Swaps in a helical minibinder against a glutathione transferase

The target was a glutathione transferase from Hyalella azteca, or possibly one domain of it. Its site was a largely helical surface with a hydrophobic middle, bordered by loops and by polar and charged side chains.

Target sequence: MAEGIIGDAMRSIVVLCYNSDFETKKGDFIANIDNTLKKLSKLVGSNNYILGDKVMIVDFVLFETLERYVALVPTCLDSYANLQAFHKRIEDIPSIKKYRSSPEFTKIKDKFNGPMAKFGSGV

Starting binder, 66 residues: SLTLEQPKKINKFMRKLIRVYEKEGLKDVKEGYEIMSEKLREFLKEIGLSEEEIEEHLKYFRRYMQ

Predicted structure:
């Protein structure tokens, strides 16, 4: 059983977002959200990126995962200053910032999941 | 190293990769990650990384995802 901390976080929120009982399951997910966020915070630690100073594609997977957690619970990172800093650091990469401020991205900001999702399909 | 000069492709890829999991991994977790790894390799080739760089990204992807 080789389960990565980032993969676990991603699976947990994707499973919730596509659950036919999303509204019923959401409360328990949110009640336990800090179990996941604490592990992600420990993984990042004092590093700029997961591997330190070198940005890797897995950092962008973490970024998109955190986007989903924040979409579900806007205040969930309030106690995790290093996760906030990590997220802002990715968000402020010039090419990322340019795209994410564009009309093309703004139109799809809330459509981060597919159309069959109960959450994040843009409806 | 990863190029950050293609903002649309990078952001689209970040979202697309997780959406591969939703399509395949909700049914079969192992297959979901295998397909995610395949799509990651294709994307990294498209943006011009060398085979050595691609394998490094895949190494850490497997470590933290699987």
């Amino acid at each position: 059983m080789a389960e990565g901390i980032i993969g676990d976080a991603m699976r947990s929120i994707v499973v919730l977002c596509y659950n036919s009982d999303f509204e019923t399951k959401k409360g328990d997910f949110i009640a336990n959200i800090d179990n996941t966020l604490k592990k992600l915070s420990k993984l990042v630690g004092s590093n700029n990126y997961i591997l330190g100073d070198k940005v890797m594609i897995v950092d962008f997977v973490l970024f998109e995962t955190l986007e989903r957690y924040v979409a579900l619970v806007p205040t969930c990172l309030d106690s995790y200053a290093n996760l906030q800093a990590f997220h802002k650091r990715i968000e402020d990469i010039p090419s990322i910032k340019k795209y994410r401020s564009s009309p093309e991205f703004t139109k799809i900001k809330d459509k981060f999941n597919g159309p069959m999702a109960k959450f994040g399909s843009g409806v | 190293s990863l190029t950050l000069e293609q903002p649309k492709k990078i952001n689209k890829f970040m979202r697309k990769l997780i959406r591969v999991y939703e399509k395949e991994g909700l049914k079969d977790v192992k297959e979901g990650y295998e397909i995610m790894s395949e799509k990651l390799r294709e994307f990294l080739k498209e943006i011009g990384l060398s085979e050595e760089e691609i394998e490094e990204h895949l190494k850490y992807f497997r470590r933290y995802m699987q």

All structures and effects on binding were computed, and none was tested experimentally.

The binder's first helix ran across target I57, F60, E64 and Y99 toward Y18. Its second helix touched target M10, R11 and I57, and its third lay against target M56 and the stretch from I5 to G7. Each design was compared with the reference, the best design so far, beginning with this starting binder.

Tried F43Y, Y64H and Q66K together; predicted binding dropped sharply. Binder F43 and Q66 had only grazed the target, whereas Y64 had packed against target I6, L43, I50 and V58 and made backbone hydrogen bonds with I5, I6 and G7. A smaller, more polar histidine might have filled that spot poorly, but the design could not be placed reliably on the target, and no swap could be singled out. The reference stayed.

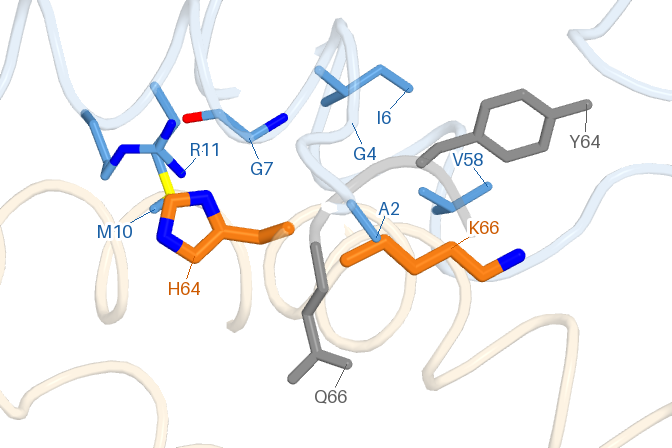
Y64H and Q66K laid onto the earlier pose near target G4, I6, G7 and V58, with old side chains gray, new ones orange and target residues blue. Only one of the repeated predictions is pictured each time, with dashes for its possible hydrogen bonds; the description keeps to bonds found in a majority of the models.

With I18R, predicted affinity was neither gained nor lost. Binder I18 had rested on target M10, E64 and R68; the arginine instead reached target N113 and hydrogen-bonded to the K111 backbone. Binder R15 also shifted toward that backbone and lost its salt bridge to target E64. The gains and losses seemed to cancel, and I18 stayed.

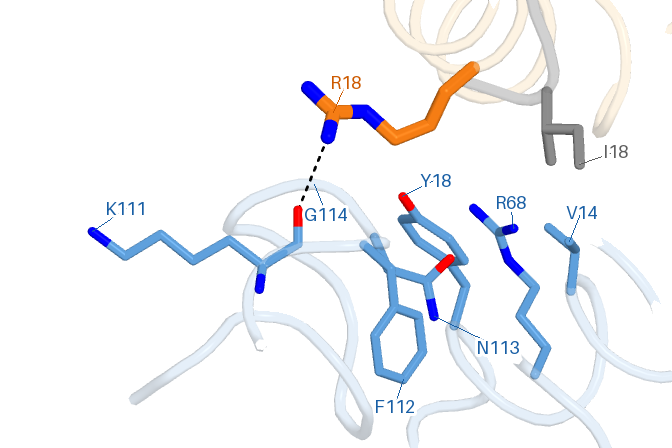
I18R with target R68, K111, F112 and N113.

The modeled complex suggested that K8E tightened binding. Binder K8 had lain against target Y99 and E104. The glutamate packed against target S95 and I96 and hydrogen-bonded to S95, while binder L4 traded its backbone bond to S95 for contact with target V55. A carboxylate is a good acceptor for a serine hydroxyl, which may have helped. This design became the reference.

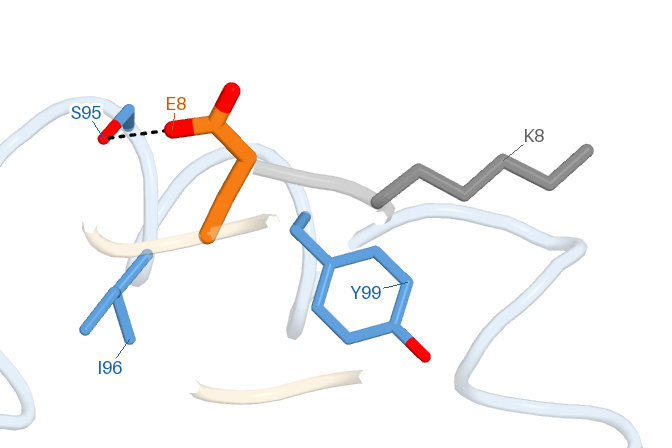
K8E with target S95, I96 and Y99, the old binder laid onto the new pose.

For H57F, predicted binding deteriorated greatly relative to the reference. Both rings packed against target M56 and I57, but only the histidine hydrogen-bonded to the I57 backbone. Phenylalanine has no polar ring atoms, so it probably left that backbone group covered without a partner. H57 was kept.

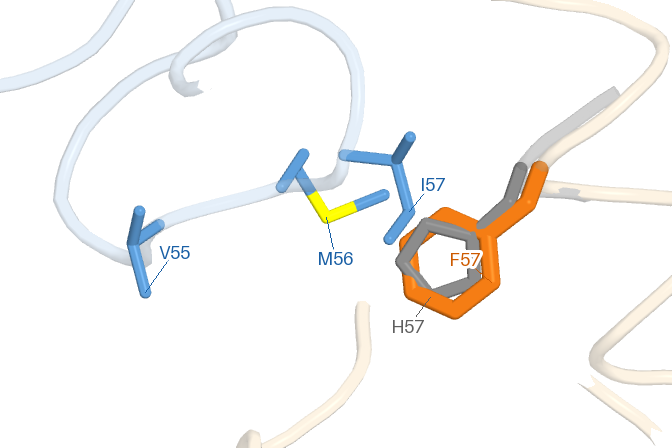
H57F with target V55, M56 and I57.

Once the binder acquired R19K, the modeled complex was about as stable as before. Binder R19 had lain on target N113 and G114; the lysine touched F112 and N113 and hydrogen-bonded to the K111 backbone. Either long, positive side chain apparently suited this loop, and the reference was unchanged.

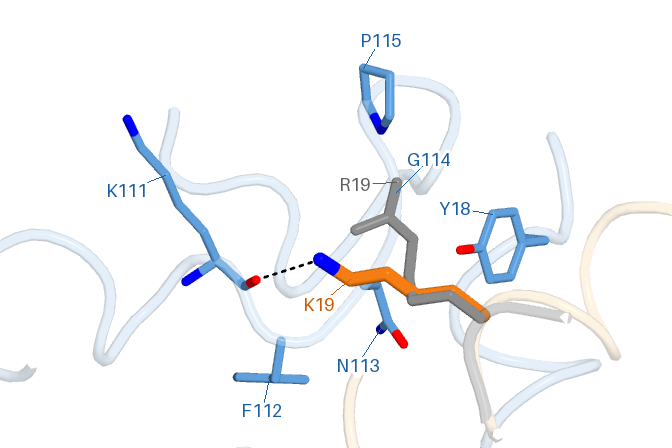
R19K with target K111, F112, N113 and G114.

The estimate for E22Q, Y64M and M65R together was much weaker binding. Binder Q22 preserved the hydrogen bond to target Y18. Binder M64, however, lost the tyrosine's contacts with target A2, L43 and I50 and its backbone bonds to I5, I6 and G7. Binder R65 found no stable partner, where methionine had packed against target I6, G7, M10 and V61. Disruption of this hydrophobic corner was the likely cause, though the swaps were not separated. None was kept.

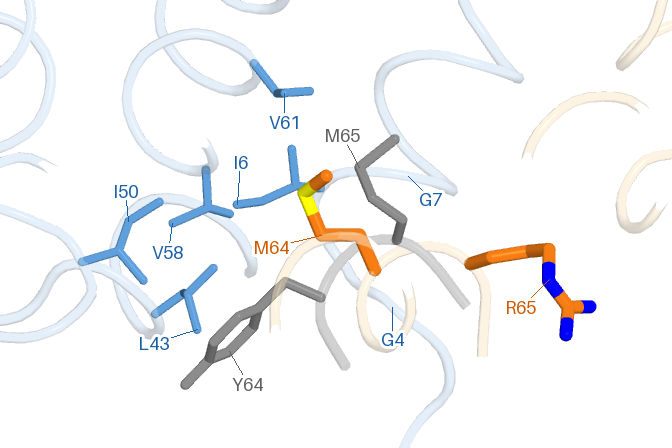
Y64M and M65R with target I6, G7, L43, I50, V58 and V61.

Tried L40F, E56G and Y60W; binding fell steeply, per the model. The larger binder residues F40 and W60 simply kept the old contacts, with target I57 and L51 respectively. Binder G56 gave up the salt bridge to target K54 and the packing on M56, and glycine also tends to destabilize helices. Elsewhere, binder I18 slipped off target M10, E64 and R68. Any of these changes could have contributed, and the reference stood.

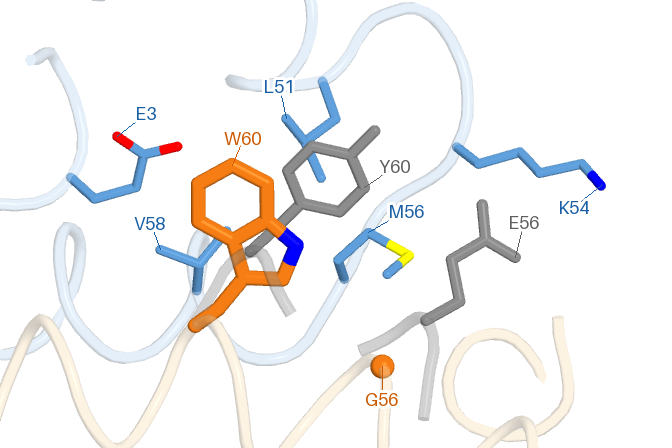
Y60W and E56G with target L51, K54, M56 and V58.

As a result of N11F, E56D and Y64D, predicted affinity was lost. Binder F11 exchanged a hydrogen bond to target E64 for broader packing against F60, F63, I96 and Y99. The shorter binder D56 no longer reached target K54 or M56, and D64 retained only target V58 from the tyrosine's many partners. These losses plausibly outweighed any benefit at position 11. The design was set aside.

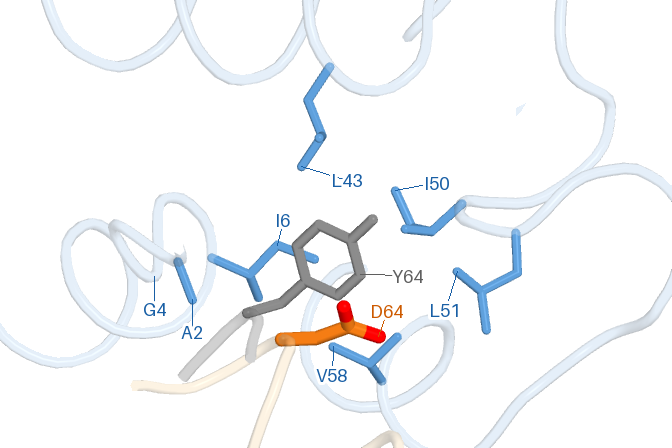
Y64D with target I6, L43, I50 and V58.

Modeling suggested that L4Y, F61P and R63W greatly loosened binding. In the reference, binder L4 touched target V55, F61 touched target V61, and R63 made a backbone hydrogen bond with target G4. No dependable pose emerged, so the new contacts were unknown. Proline might have distorted the third helix, but its effect was not isolated. The reference remained.

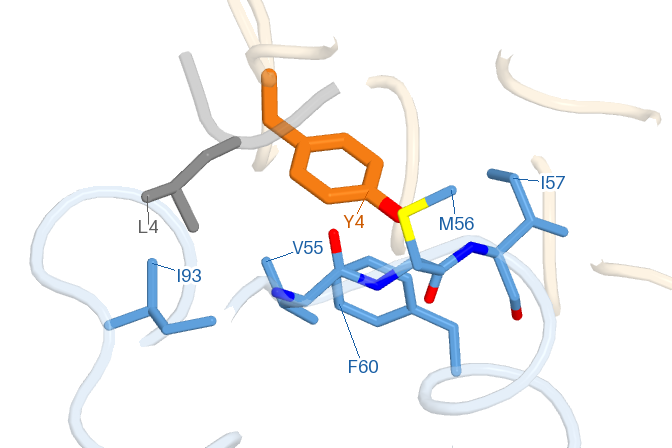
L4Y with target V55, M56, I57, F60 and I93.

With M14P, R19N and Y60I, predicted binding deteriorated. Binder P14 kept the methionine's contacts with target F60, V61 and E64 but lost I57, and N19 no longer held the loop at target N113 and G114. Binder I60 added target M56 and V58 to the tyrosine's contact with L51. Binder P7 also left target F60, I93 and I96, perhaps because the added proline disturbed the first helix. These swaps were dropped.

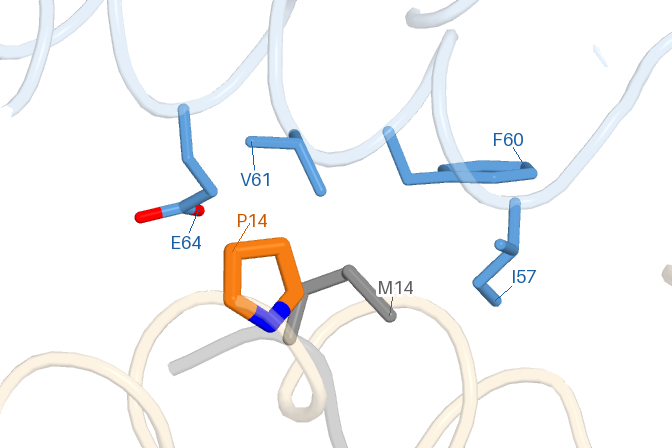
M14P with target I57, F60, V61 and E64.

Given I18M, the complex was expected to be about as stable as the reference. The methionine kept the isoleucine's contacts with target M10 and R68 but not E64, while binder R19 gained hydrogen bonds to the backbone of target K111 and N113. Together with I18R, this suggested a tolerant position. I18 again stayed.

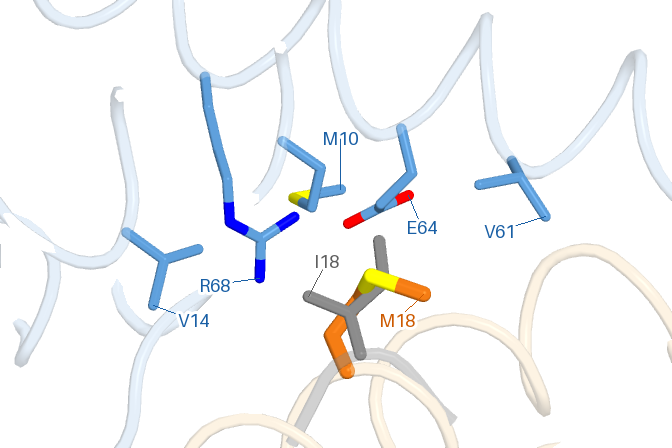
I18M with target M10, E64 and R68.

The estimate for L4E was stronger binding. Binder L4 had packed on target V55, whereas E4 made a backbone hydrogen bond to target S95. Binder L2 settled onto target V55 and F60, and E8 now bonded to S95 through backbone while losing target I96. The glutamate side chain had no clear partner, so the contacts explained little; the start of the helix may simply have seated better. This design became the reference.

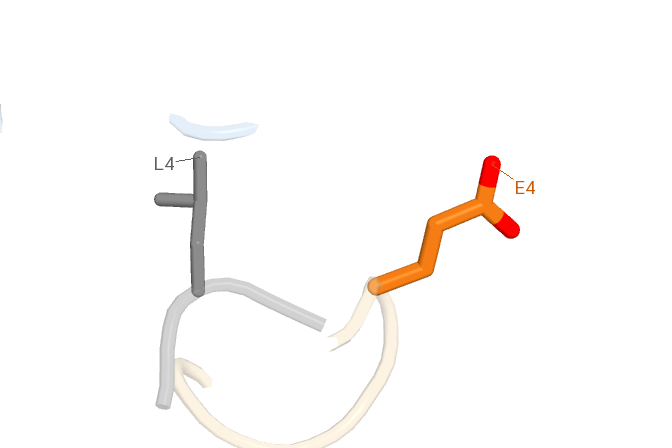
L4E, the old binder laid onto the new pose, with no target residue close enough to be drawn.

Tried R15I; computed binding dropped sharply. Binder R15 had formed a salt bridge with target E64, packed on F112 and hydrogen-bonded to the backbone of I108 and K109. Isoleucine only touched E64. It lacked the reach, charge and hydrogen-bond donors to tie those parts of the target together, which probably explained the loss. R15 was retained.

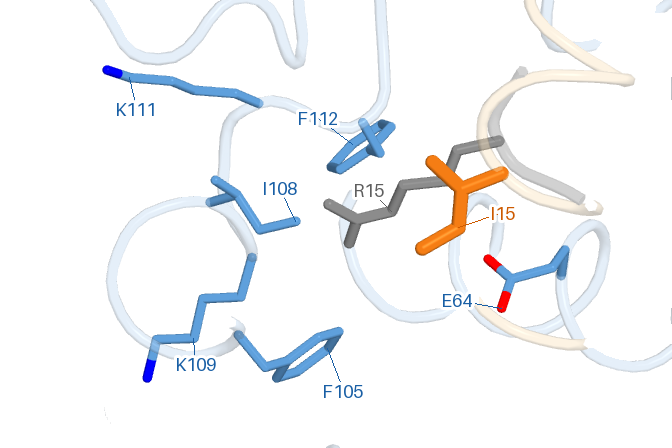
R15I with target E64, I108, K109 and F112.

L2F brought neither gain nor loss in predicted affinity. The phenylalanine kept the leucine's contacts with target V55 and F60 and added I57. Extra hydrophobic contact from this terminal loop apparently mattered little, and the reference was unchanged.

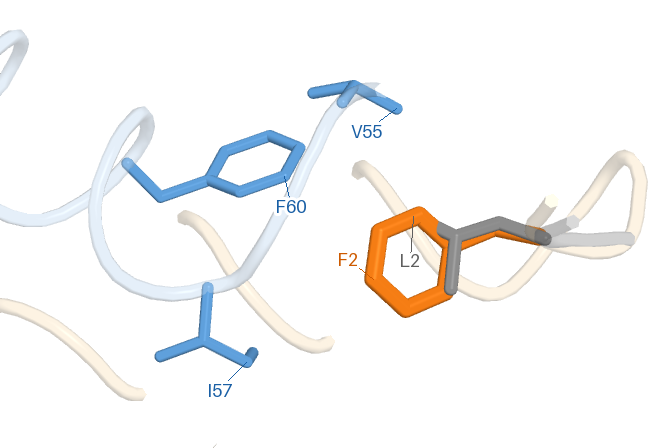
L2F with target V55, I57 and F60.

The modeled complex indicated that K12S loosened binding considerably. Binder K12 had laid its long side chain against target Y99 and formed a salt bridge with E104; serine merely brushed Y99. Binder E4 also lost its bond to target S95, and P7 left target F60. The lysine seemed to help hold this part of the helix in place, and it was kept.

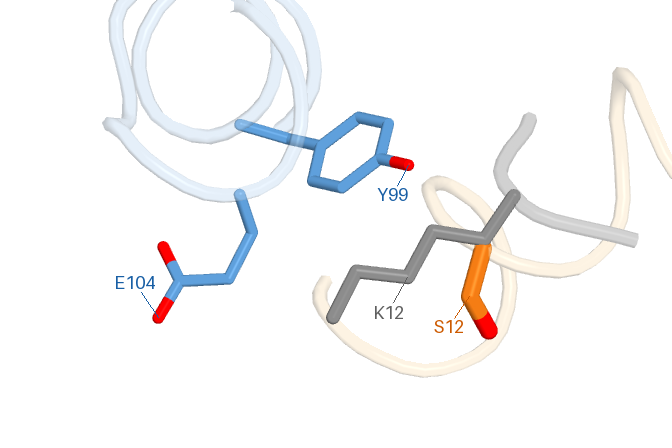
K12S with target Y99 and E104.

For P7R, H57L and M65N, predicted binding deteriorated greatly. Binder P7 had packed on target F60, I93 and I96, H57 had bonded to the target I57 backbone, and M65 had covered target I6, G7, M10 and V61. The design had no trustworthy pose. It put polar residues at hydrophobic contacts and removed the histidine's bonding group, any of which could have hurt. The reference stood.

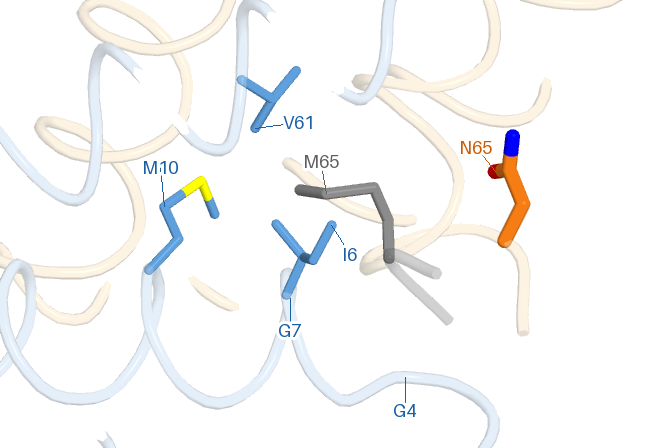
M65N laid onto the earlier pose near target I6, G7, M10 and V61.

When the binder acquired P7L, N11M and R63K, the complex was predicted to be more stable. Binder L7 kept the proline's contacts with target F60 and I93, though not I96. Binder M11 packed against target F60, F63, I96 and Y99, where asparagine had touched only I96, and K63 preserved the backbone bond to target G4. Binder E4 gained packing on target P94 and further hydrogen bonds to S95, while L2 let go of target V55 and F60. Better hydrophobic filling and a more regular helix were plausible reasons, though no swap was tested alone. This design became the reference.

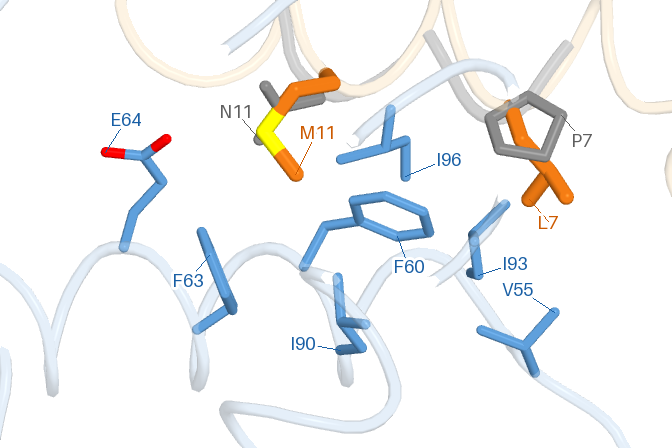
N11M and P7L with target F60, F63, I93 and I96.

That design was the best overall. It carried L4E, P7L, K8E, N11M and R63K, had a confidently modeled interface, and was predicted to bind far better than the start.

Final binder: SLTEEQLEKIMKFMRKLIRVYEKEGLKDVKEGYEIMSEKLREFLKEIGLSEEEIEEHLKYFRKYMQ

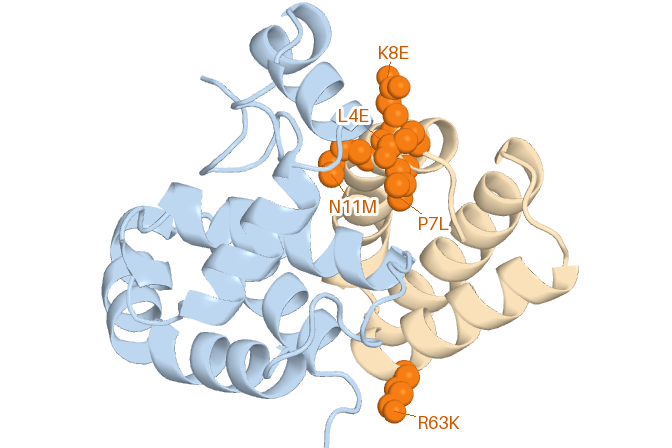
The whole final complex, with the target pale blue, the binder pale orange and side chains that differ from the start as orange spheres.

The predictions favored a first helix with hydrophobic side chains at binder positions 7, 11 and 14, covering target F60 and its neighbors, although that evidence came from combined swaps. Single swaps supported glutamates at binder positions 4 and 8, near target S95, and long, positive side chains at 12 and 15: lysine for target Y99 and E104, arginine for target E64 and the backbone of I108 and K109. Binder positions 2, 18 and 19 tolerated the alternatives tried.

On the third helix, the predictions favored histidine at binder position 57, able to hydrogen-bond to the target I57 backbone. Less directly, they favored binder E56 reaching target K54, and binder Y64 and M65 filling the hydrophobic corner around target I6. They disfavored shortening the charged anchors, replacing the histidine with a nonpolar ring, and combinations that put polar residues in that corner or added proline or glycine within a helix.